Predicted effects of sequence changes in a nanobody against chorismate mutase

The target was chorismate mutase from Chloroflexota, possibly one domain of it.

Target sequence: MNQFRGIRGATTSDGNSQSEIEEATSELLQACISKNDVETEDIAAAIFTVSQDITAYNPATVARKRLNWNFVPLLDVYQAPISSDLKYCIRVLLLVNSNKSQEELSKNFQYLKNAKHLREN
Starting nanobody, numbered sequentially along the chain: QVQLVESGGGLVQPGGSLRLSCAASGFKFRAMQMNWYRQVPGQGLEWVTSIDLIFETKYADSVKGRFTVSRDNPKSTVSLQMNSLKPEDTGVYYCMANKFYEKDDEHWGQGTQVTVSS

The structures and outcomes reported here were all computed rather than measured, and no experiment has yet tested them.

1. The binder was altered by phenylalanine in place of Tyr101, in the third CDR loop. Its grip on the target was predicted to be loosened, and the starting design remained the running best. Tyr101 had rested against Glu27 and Leu112 of the target. The model did not settle on a reliable placement for the variant, so its new contacts are unknown. The substitution removed only a hydroxyl group, which suggests that this polar group mattered, although the listed contacts do not show how.

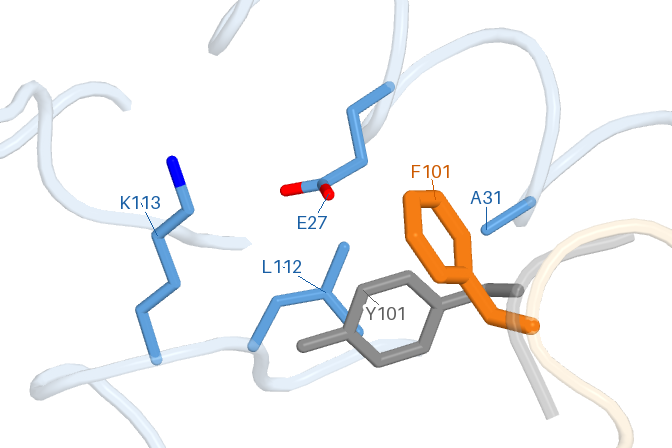
Phenylalanine in place of Tyr101, with the old side chain in gray, the new one in orange and target residues Glu27, Ala31, Leu112 and Lys113 in blue. Only one of the repeated predictions is pictured each time, with dashes for its possible hydrogen bonds; the text follows the consensus of the predictions, so the two can differ.

2. The variant with arginine in place of Lys28, serine in place of Ile54, aspartate in place of Glu56 and glutamate in place of Asp104 was predicted to bind the target worse than the running best, which was kept. In the running best, the side chain of Lys28 hydrogen-bonded to the backbone of the target's Asp37, Ile54 covered Gln30 and Leu67, Glu56 formed a salt bridge with Arg66, and Asp104 formed one with Lys35. No dependable pose was obtained for the variant. Three of the substitutions preserved charge; serine did not preserve the greasy character of Ile54, a plausible but unisolated contributor.

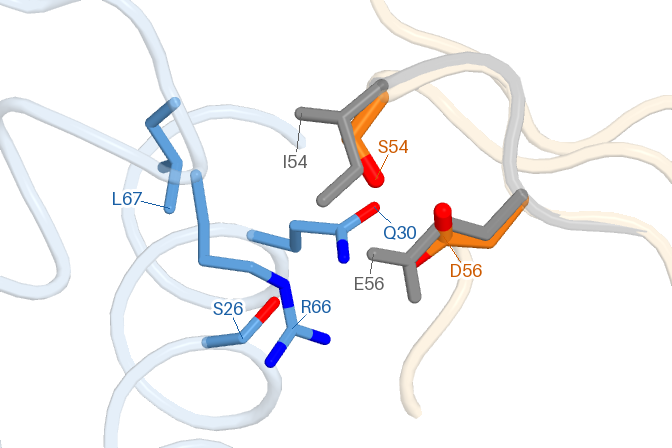
Serine in place of Ile54 and aspartate in place of Glu56, laid onto the earlier design's pose, with target residues Ser26, Gln30, Arg66 and Leu67.

3. The modeled complex suggested that phenylalanine in place of Leu53 and threonine in place of Glu102, versus the running best, loosened binding to the target. Neither was carried forward. Leu53, in the second CDR loop, had packed on the target's Ile33 and Ser34 while its backbone hydrogen-bonded to Gln30. Glu102, in the third loop, had paired with Lys35. Where the new side chains would sit remained uncertain. The larger phenylalanine may have fitted poorly in the space leucine had filled, but the two effects cannot be separated.

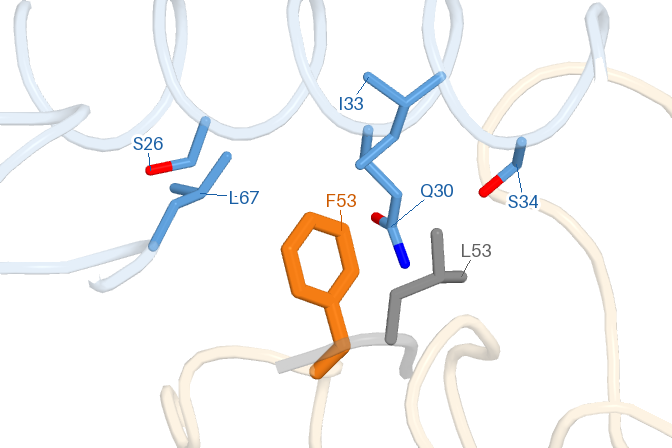
Phenylalanine in place of Leu53, with target residues Ser26, Gln30, Ile33, Ser34 and Leu67.

4. The binder was altered by four neighboring substitutions in the third CDR loop: histidine in place of Lys99, methionine in place of Phe100, threonine in place of Tyr101 and tyrosine in place of Glu102. Its grip on the target was predicted to be loosened, and the running best stood. Lys99 had formed a salt bridge with Asp37 and a hydrogen bond to the backbone of Ser34; Phe100 had covered Glu27, Gln30 and Ala31; Tyr101 had met Glu27 and Leu112; and Glu102 had paired with Lys35. The replacement contacts could not be modeled with confidence. Weaker charge pairing is one likely cause, since histidine is mostly neutral and tyrosine carries no negative charge.

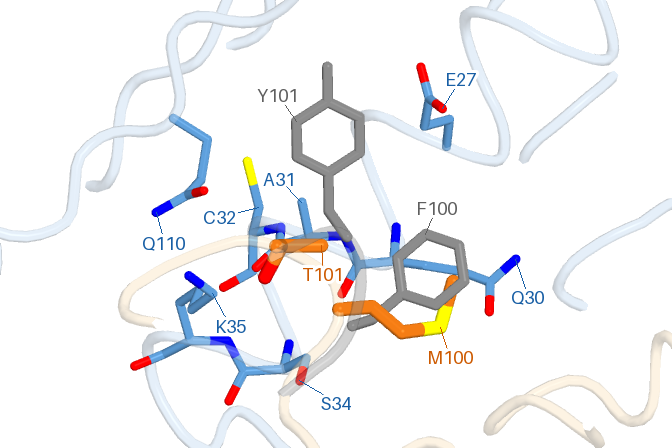
Threonine in place of Tyr101 and methionine in place of Phe100, laid onto the earlier design's pose, with target residues Glu27, Gln30, Ala31, Cys32, Ser34, Lys35 and Gln110.

5. The variant with asparagine in place of Arg30 and glutamine in place of Leu53 was expected to bind the target worse than the running best, so both original residues were retained. Arg30, in the first CDR loop, had made only marginal contact with the target's Glu39. Leu53 had the larger role, against Ile33 and Ser34, with its backbone bonded to Gln30. The variant's interface was not resolved convincingly. Polar glutamine was probably a poor match for greasy Ile33, though the pair was tested only together.

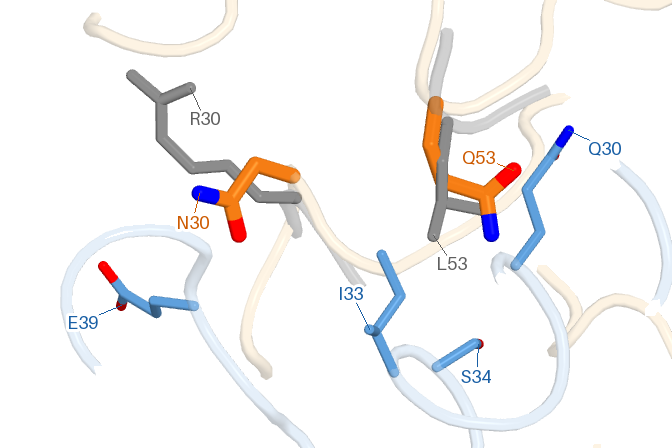
Glutamine in place of Leu53 and asparagine in place of Arg30, with target residues Gln30, Ile33, Ser34 and Glu39.

6. The modeled complex suggested that lysine in place of Ile54 and serine in place of Tyr101, versus the running best, loosened binding to the target. The running best was unchanged. Ile54 had packed on the target's Gln30 and Leu67, and Tyr101 on Glu27 and Leu112. The contacts that replaced them could not be assigned. A charged lysine is an unfavorable partner for Leu67, which may account for part of the predicted loss.

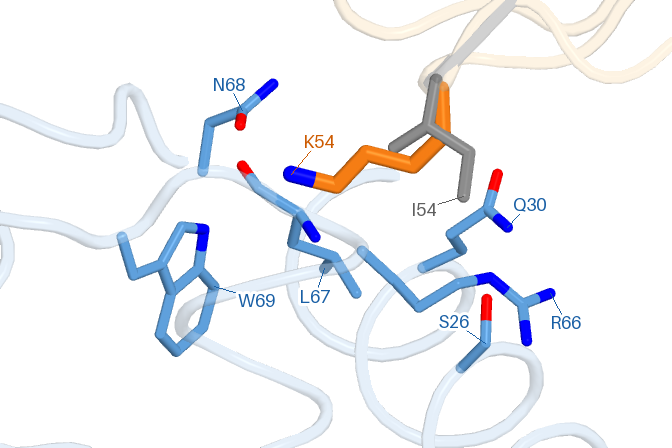
Lysine in place of Ile54, laid onto the earlier design's pose, with target residues Ser26, Gln30, Arg66, Leu67, Asn68 and Trp69.

7. The binder was altered by glutamine in place of Asp52, in the second CDR loop. Its grip on the target was predicted to be loosened, and Asp52 was kept. The aspartate had both hydrogen-bonded to and packed against the target's Gln30. Glutamine can also form hydrogen bonds, but it is longer and uncharged, so it may not have reproduced that contact. The model left its position unsettled. As the only substitution, it could be held responsible for the predicted loss.

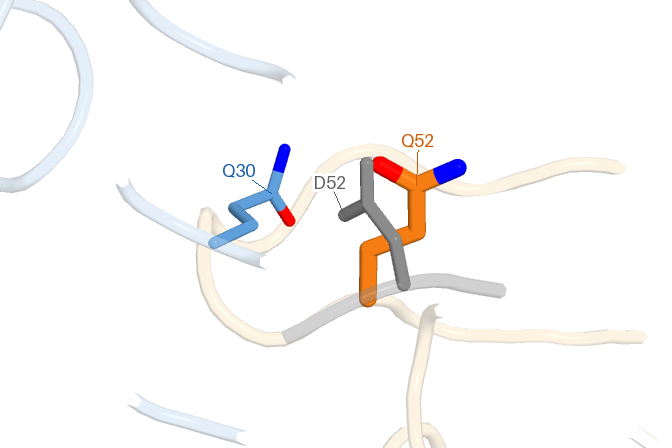
Glutamine in place of Asp52, with target residue Gln30.

8. The variant with tyrosine in place of Glu56, proline in place of Lys99, valine in place of Tyr101 and aspartate in place of Glu102 was predicted to bind the target worse than the running best, and none of the four was adopted. Glu56 had bridged to Arg66, Lys99 to Asp37 and Glu102 to Lys35, while Tyr101 had rested on Glu27 and Leu112. No trustworthy arrangement emerged for the replacements. Proline cannot offer the positive charge that had paired with Asp37, a probable but unisolated part of the loss.

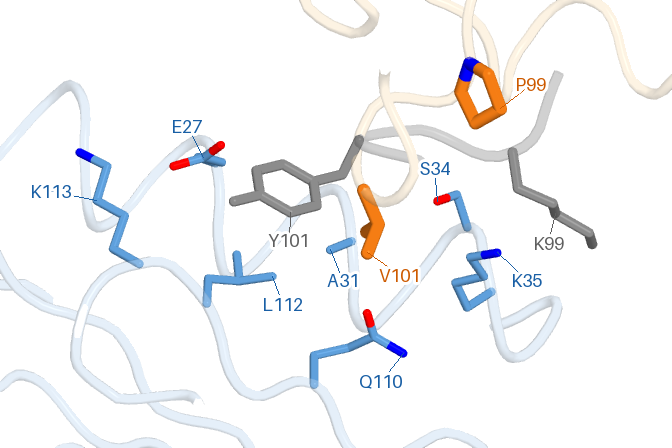
Valine in place of Tyr101 and proline in place of Lys99, with target residues Glu27, Ala31, Ser34, Lys35, Gln110, Leu112 and Lys113.

9. The modeled complex suggested that leucine in place of Ala31, valine in place of Asp52, glutamine in place of Glu56 and tryptophan in place of Phe100, versus the running best, loosened binding to the target. The starting design was still the running best. The backbones of Ala31 and Phe100 had each hydrogen-bonded to the target's Ser34, and the Phe100 ring had also covered Glu27, Gln30 and Ala31. Asp52 had bonded to Gln30, and Glu56 had paired with Arg66. The variant's contacts were not determined. Valine's side chain cannot form the hydrogen bond that Asp52 made, which may have contributed.

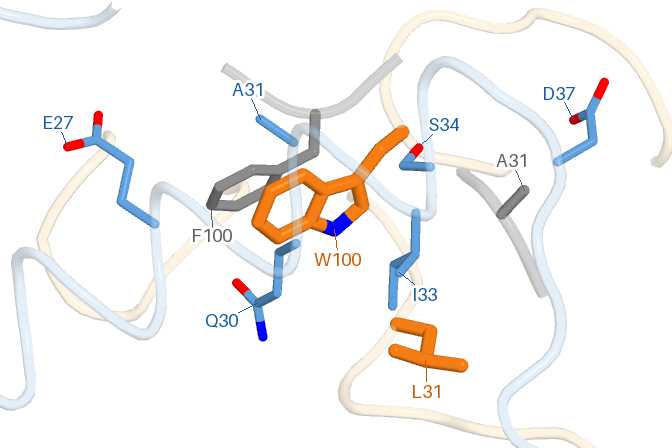
Tryptophan in place of Phe100 and leucine in place of Ala31, with target residues Glu27, Gln30, Ala31, Ile33, Ser34 and Asp37.

10. The binder was altered by valine in place of Ala31, in the first CDR loop. Its grip on the target was predicted to be greatly tightened, and the variant became the running best. The backbone hydrogen bond from position 31 to the target's Ser34 was retained. Elsewhere, Leu53 now also packed on Gln30, whereas Lys99 lost its hydrogen bond to the backbone of Ser34 and came near the like-charged Lys100. Valine's larger greasy surface may have helped, but these mixed contact changes do not explain so large a gain.

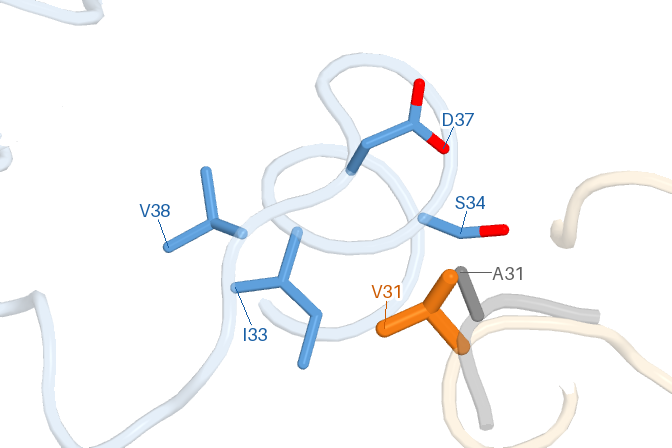
Valine in place of Ala31, with target residues Ile33, Ser34, Asp37 and Val38.

11. The variant with isoleucine in place of Leu53 and tryptophan in place of Asp104 was predicted to bind the target far worse than the running best, which retained Val31 and was not replaced. Leu53 had packed on Gln30 and Ile33 and kept its backbone hydrogen bond to Gln30, while Asp104 had paired with Lys35. The new contacts could not be read from the model. Isoleucine is as greasy as leucine but branches differently, so shape may have mattered at position 53. Tryptophan's share of the loss is unknown.

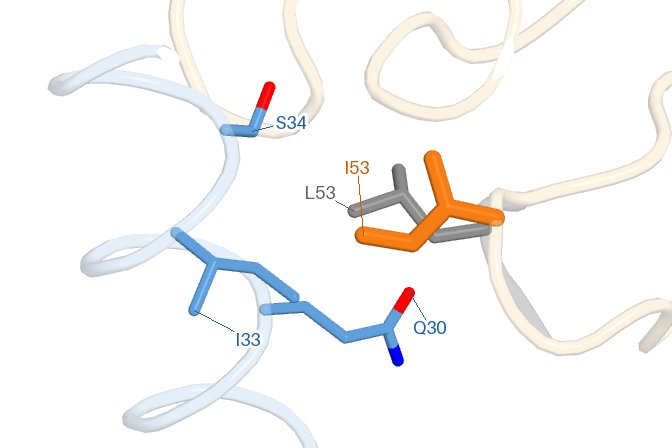
Isoleucine in place of Leu53, with target residues Gln30, Ile33 and Ser34.

12. The modeled complex suggested that isoleucine in place of Val31, aspartate in place of Ile54, isoleucine in place of Phe100 and glycine in place of Glu102, versus the running best, greatly loosened binding to the target. All four were dropped. Val31 had held Ser34 through its backbone; Ile54 had packed on Gln30, Arg66 and Leu67; and Phe100 had covered Glu27, Gln30 and Ala31. Glu102 had by then only slight contact with Lys35. No firm pose was available for the variant. Losing the aromatic ring at position 100 was a likely contributor among several.

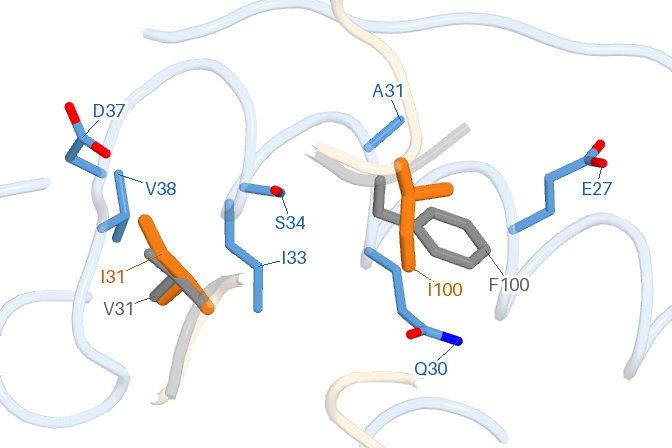
Isoleucine in place of Phe100 and isoleucine in place of Val31, laid onto the earlier design's pose, with target residues Glu27, Gln30, Ala31, Ile33, Ser34, Asp37 and Val38.

13. The binder was altered by lysine in place of Glu56 and proline in place of Tyr101. Its grip on the target was predicted to be tightened, and both substitutions entered the running best. Glu56 had formed a salt bridge with the target's Arg66; Lys56 formed one with Glu23 instead. Tyr101 had touched Glu27 and Leu112, whereas Pro101 packed on Ala31. Lys99 gained packing on Ser34, but Arg30 gave up a salt bridge with Glu39. The reversed charge at position 56 evidently found an opposite partner in the model, though the gain cannot be assigned to either substitution.

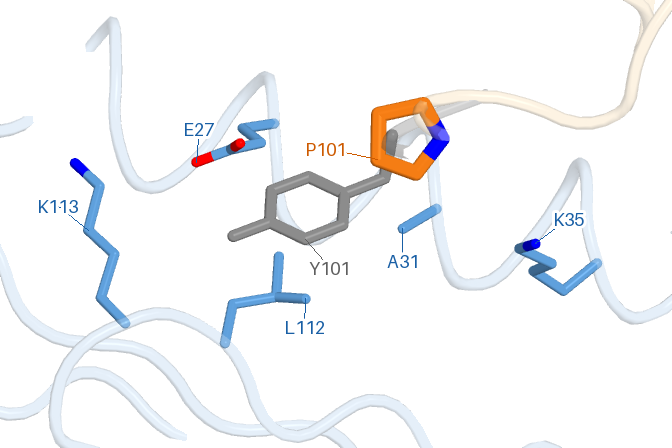
Proline in place of Tyr101, with target residues Glu27, Ala31, Lys35, Leu112 and Lys113.

14. The variant with proline in place of Arg30, glutamate in place of Met32, valine in place of Leu53 and arginine in place of Phe100 was predicted to bind the target far worse than the running best, which stayed in place. Arg30 and Met32 had made only slight contact, with Glu39 and Ser34 respectively. Leu53 had packed on Gln30 and Ile33, and Phe100 on Glu27, Gln30 and Ala31; the backbones of these two had bonded to Gln30 and Ser34. The variant's own interface remained unclear. Replacing an aromatic ring with a charged, flexible chain probably hurt, but the other substitutions may have too.

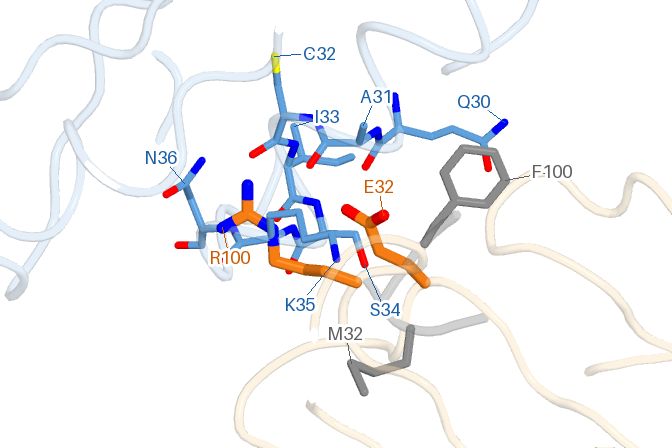
Arginine in place of Phe100 and glutamate in place of Met32, laid onto the earlier design's pose, with target residues Gln30, Ala31, Cys32, Ile33, Ser34, Lys35 and Asn36.

15. The modeled complex suggested that valine in place of Phe100, versus the running best, greatly loosened binding to the target. Phe100 was kept. Here the new contacts were resolved: valine still packed on Gln30, and its backbone still hydrogen-bonded to Ser34, but contact with Glu27 and Ala31 was gone. With nothing else altered, the predicted loss belonged to this substitution. The smaller side chain probably covered too little of the helix surface.

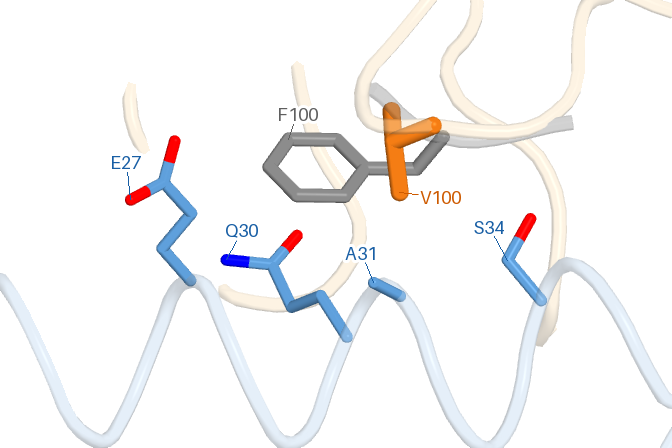
Valine in place of Phe100, with target residues Glu27, Gln30, Ala31 and Ser34.

16. The binder was altered by arginine in place of Lys99 and glutamine in place of Glu106, both in the third CDR loop. Its grip on the target was predicted to be loosened, and neither was carried forward. Arg99 kept the salt bridge with Asp37 and the packing on Ser34 and Lys35. It also added a hydrogen bond to the backbone of Ser34 and was no longer close to Lys100. Position 106 had no lasting target contact before or after. These contacts, if anything, looked favorable, so they do not explain the result.

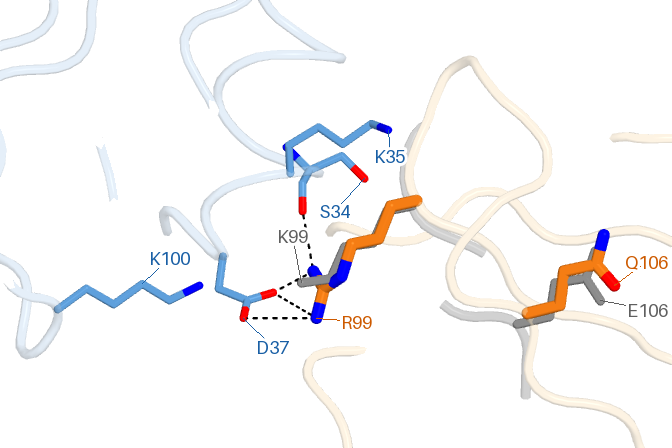
Arginine in place of Lys99 and glutamine in place of Glu106, with target residues Ser34, Lys35, Asp37 and Lys100.

17. The variant with isoleucine in place of Met32, threonine in place of Ile54, histidine in place of Lys56 and isoleucine in place of Asp104 was predicted to bind the target about as well as the running best, which was not updated. Ile32 kept the slight contact with Ser34 that Met32 had made. Thr54 still packed on Gln30 and Leu67 but not on Arg66. His56 lost the salt bridge with Glu23, and Ile104 made only glancing contact with Lys35 where Asp104 had paired with it. Either these two salt bridges contributed little, or their loss was offset within the set.

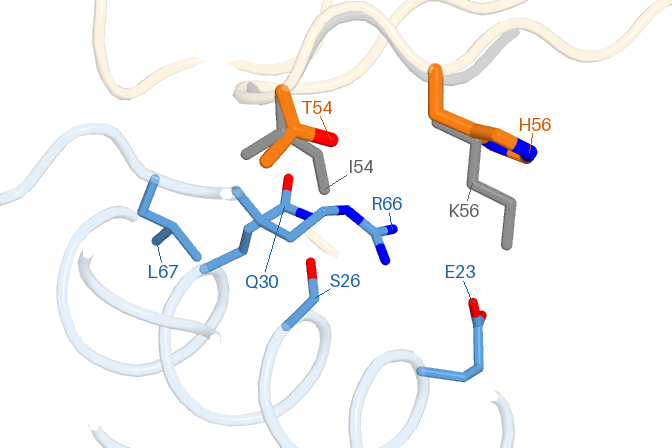
Threonine in place of Ile54 and histidine in place of Lys56, with target residues Glu23, Ser26, Gln30, Arg66 and Leu67.

18. The modeled complex suggested that glutamate in place of Asp104, versus the running best, did not change binding to the target appreciably. Asp104 therefore stayed. It had formed a salt bridge with the target's Lys35, whereas Glu104 only grazed that residue. Both side chains are negatively charged, so a general attraction to Lys35 may have persisted without a close pairing.

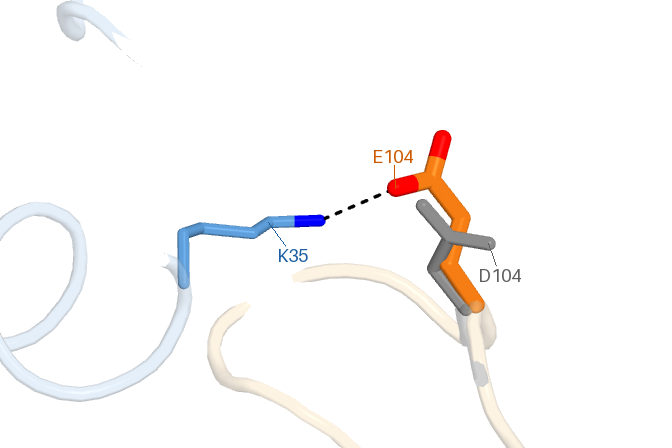
Glutamate in place of Asp104, with target residue Lys35.

19. The binder was altered by arginine in place of Met32, proline in place of Lys103, glutamate in place of Asp104 and glutamine in place of Glu106. Its grip on the target was predicted to be tightened, and all four substitutions joined the running best. Met32 had made only slight contact with Ser34; Arg32 formed a salt bridge with Asp37. Glu104 now paired with Lys35, as Asp104 had. Positions 103 and 106 had no steady target contact before or after. The new charge pair at position 32 is the clearest candidate for the gain, but it was not tested alone.

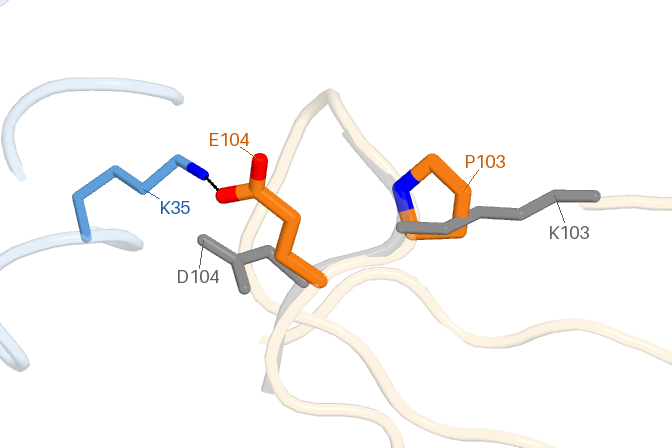
Glutamate in place of Asp104 and proline in place of Lys103, with target residue Lys35.

The last variant was the overall best, and it was predicted to bind far better than the starting design. It combined Val31, Arg32, Lys56, Pro101, Pro103, Glu104 and Gln106.

Final design: QVQLVESGGGLVQPGGSLRLSCAASGFKFRVRQMNWYRQVPGQGLEWVTSIDLIFKTKYADSVKGRFTVSRDNPKSTVSLQMNSLKPEDTGVYYCMANKFPEPEDQHWGQGTQVTVSS

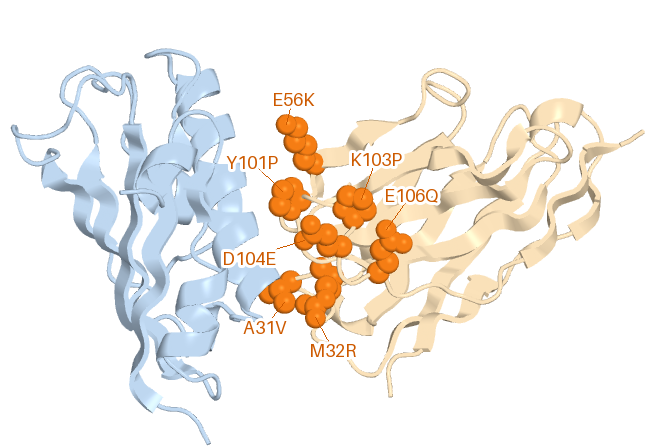
The whole final complex, with the target in pale blue, the binder in pale orange and the side chains that differ from the start as orange spheres.

The predictions favor a binder that lays a compact greasy and aromatic surface on the target's helices and surrounds it with matched charges. Phenylalanine at position 100 is the firmest requirement: valine alone was costly, and methionine, tryptophan, isoleucine and arginine all appeared in losing sets. Leucine is favored at position 53, where phenylalanine, glutamine, isoleucine and valine all failed, though always in company. Valine is favored over alanine at position 31; leucine and isoleucine there appeared only in losing sets.

Aspartate suits position 52, facing Gln30, since glutamine alone was worse. Lysine is the better-supported choice at position 99, near Asp37, even though the contacts do not show why arginine lost. Arginine at position 32 is promising for the same acidic residue. Lysine at position 56 can pair with Glu23, and an acidic residue at position 104 can pair with Lys35, but neither salt bridge appears indispensable. Position 54 seems to need some packing on Gln30 and Leu67: isoleucine served well and threonine was tolerated, while serine, lysine and aspartate appeared only in losing sets. At position 101, proline was part of a winning pair, whereas phenylalanine alone was worse than the original tyrosine.

The changes to avoid, on these predictions, are those that shrink or charge the surface at position 100, reshape position 53, or remove the aspartate at position 52.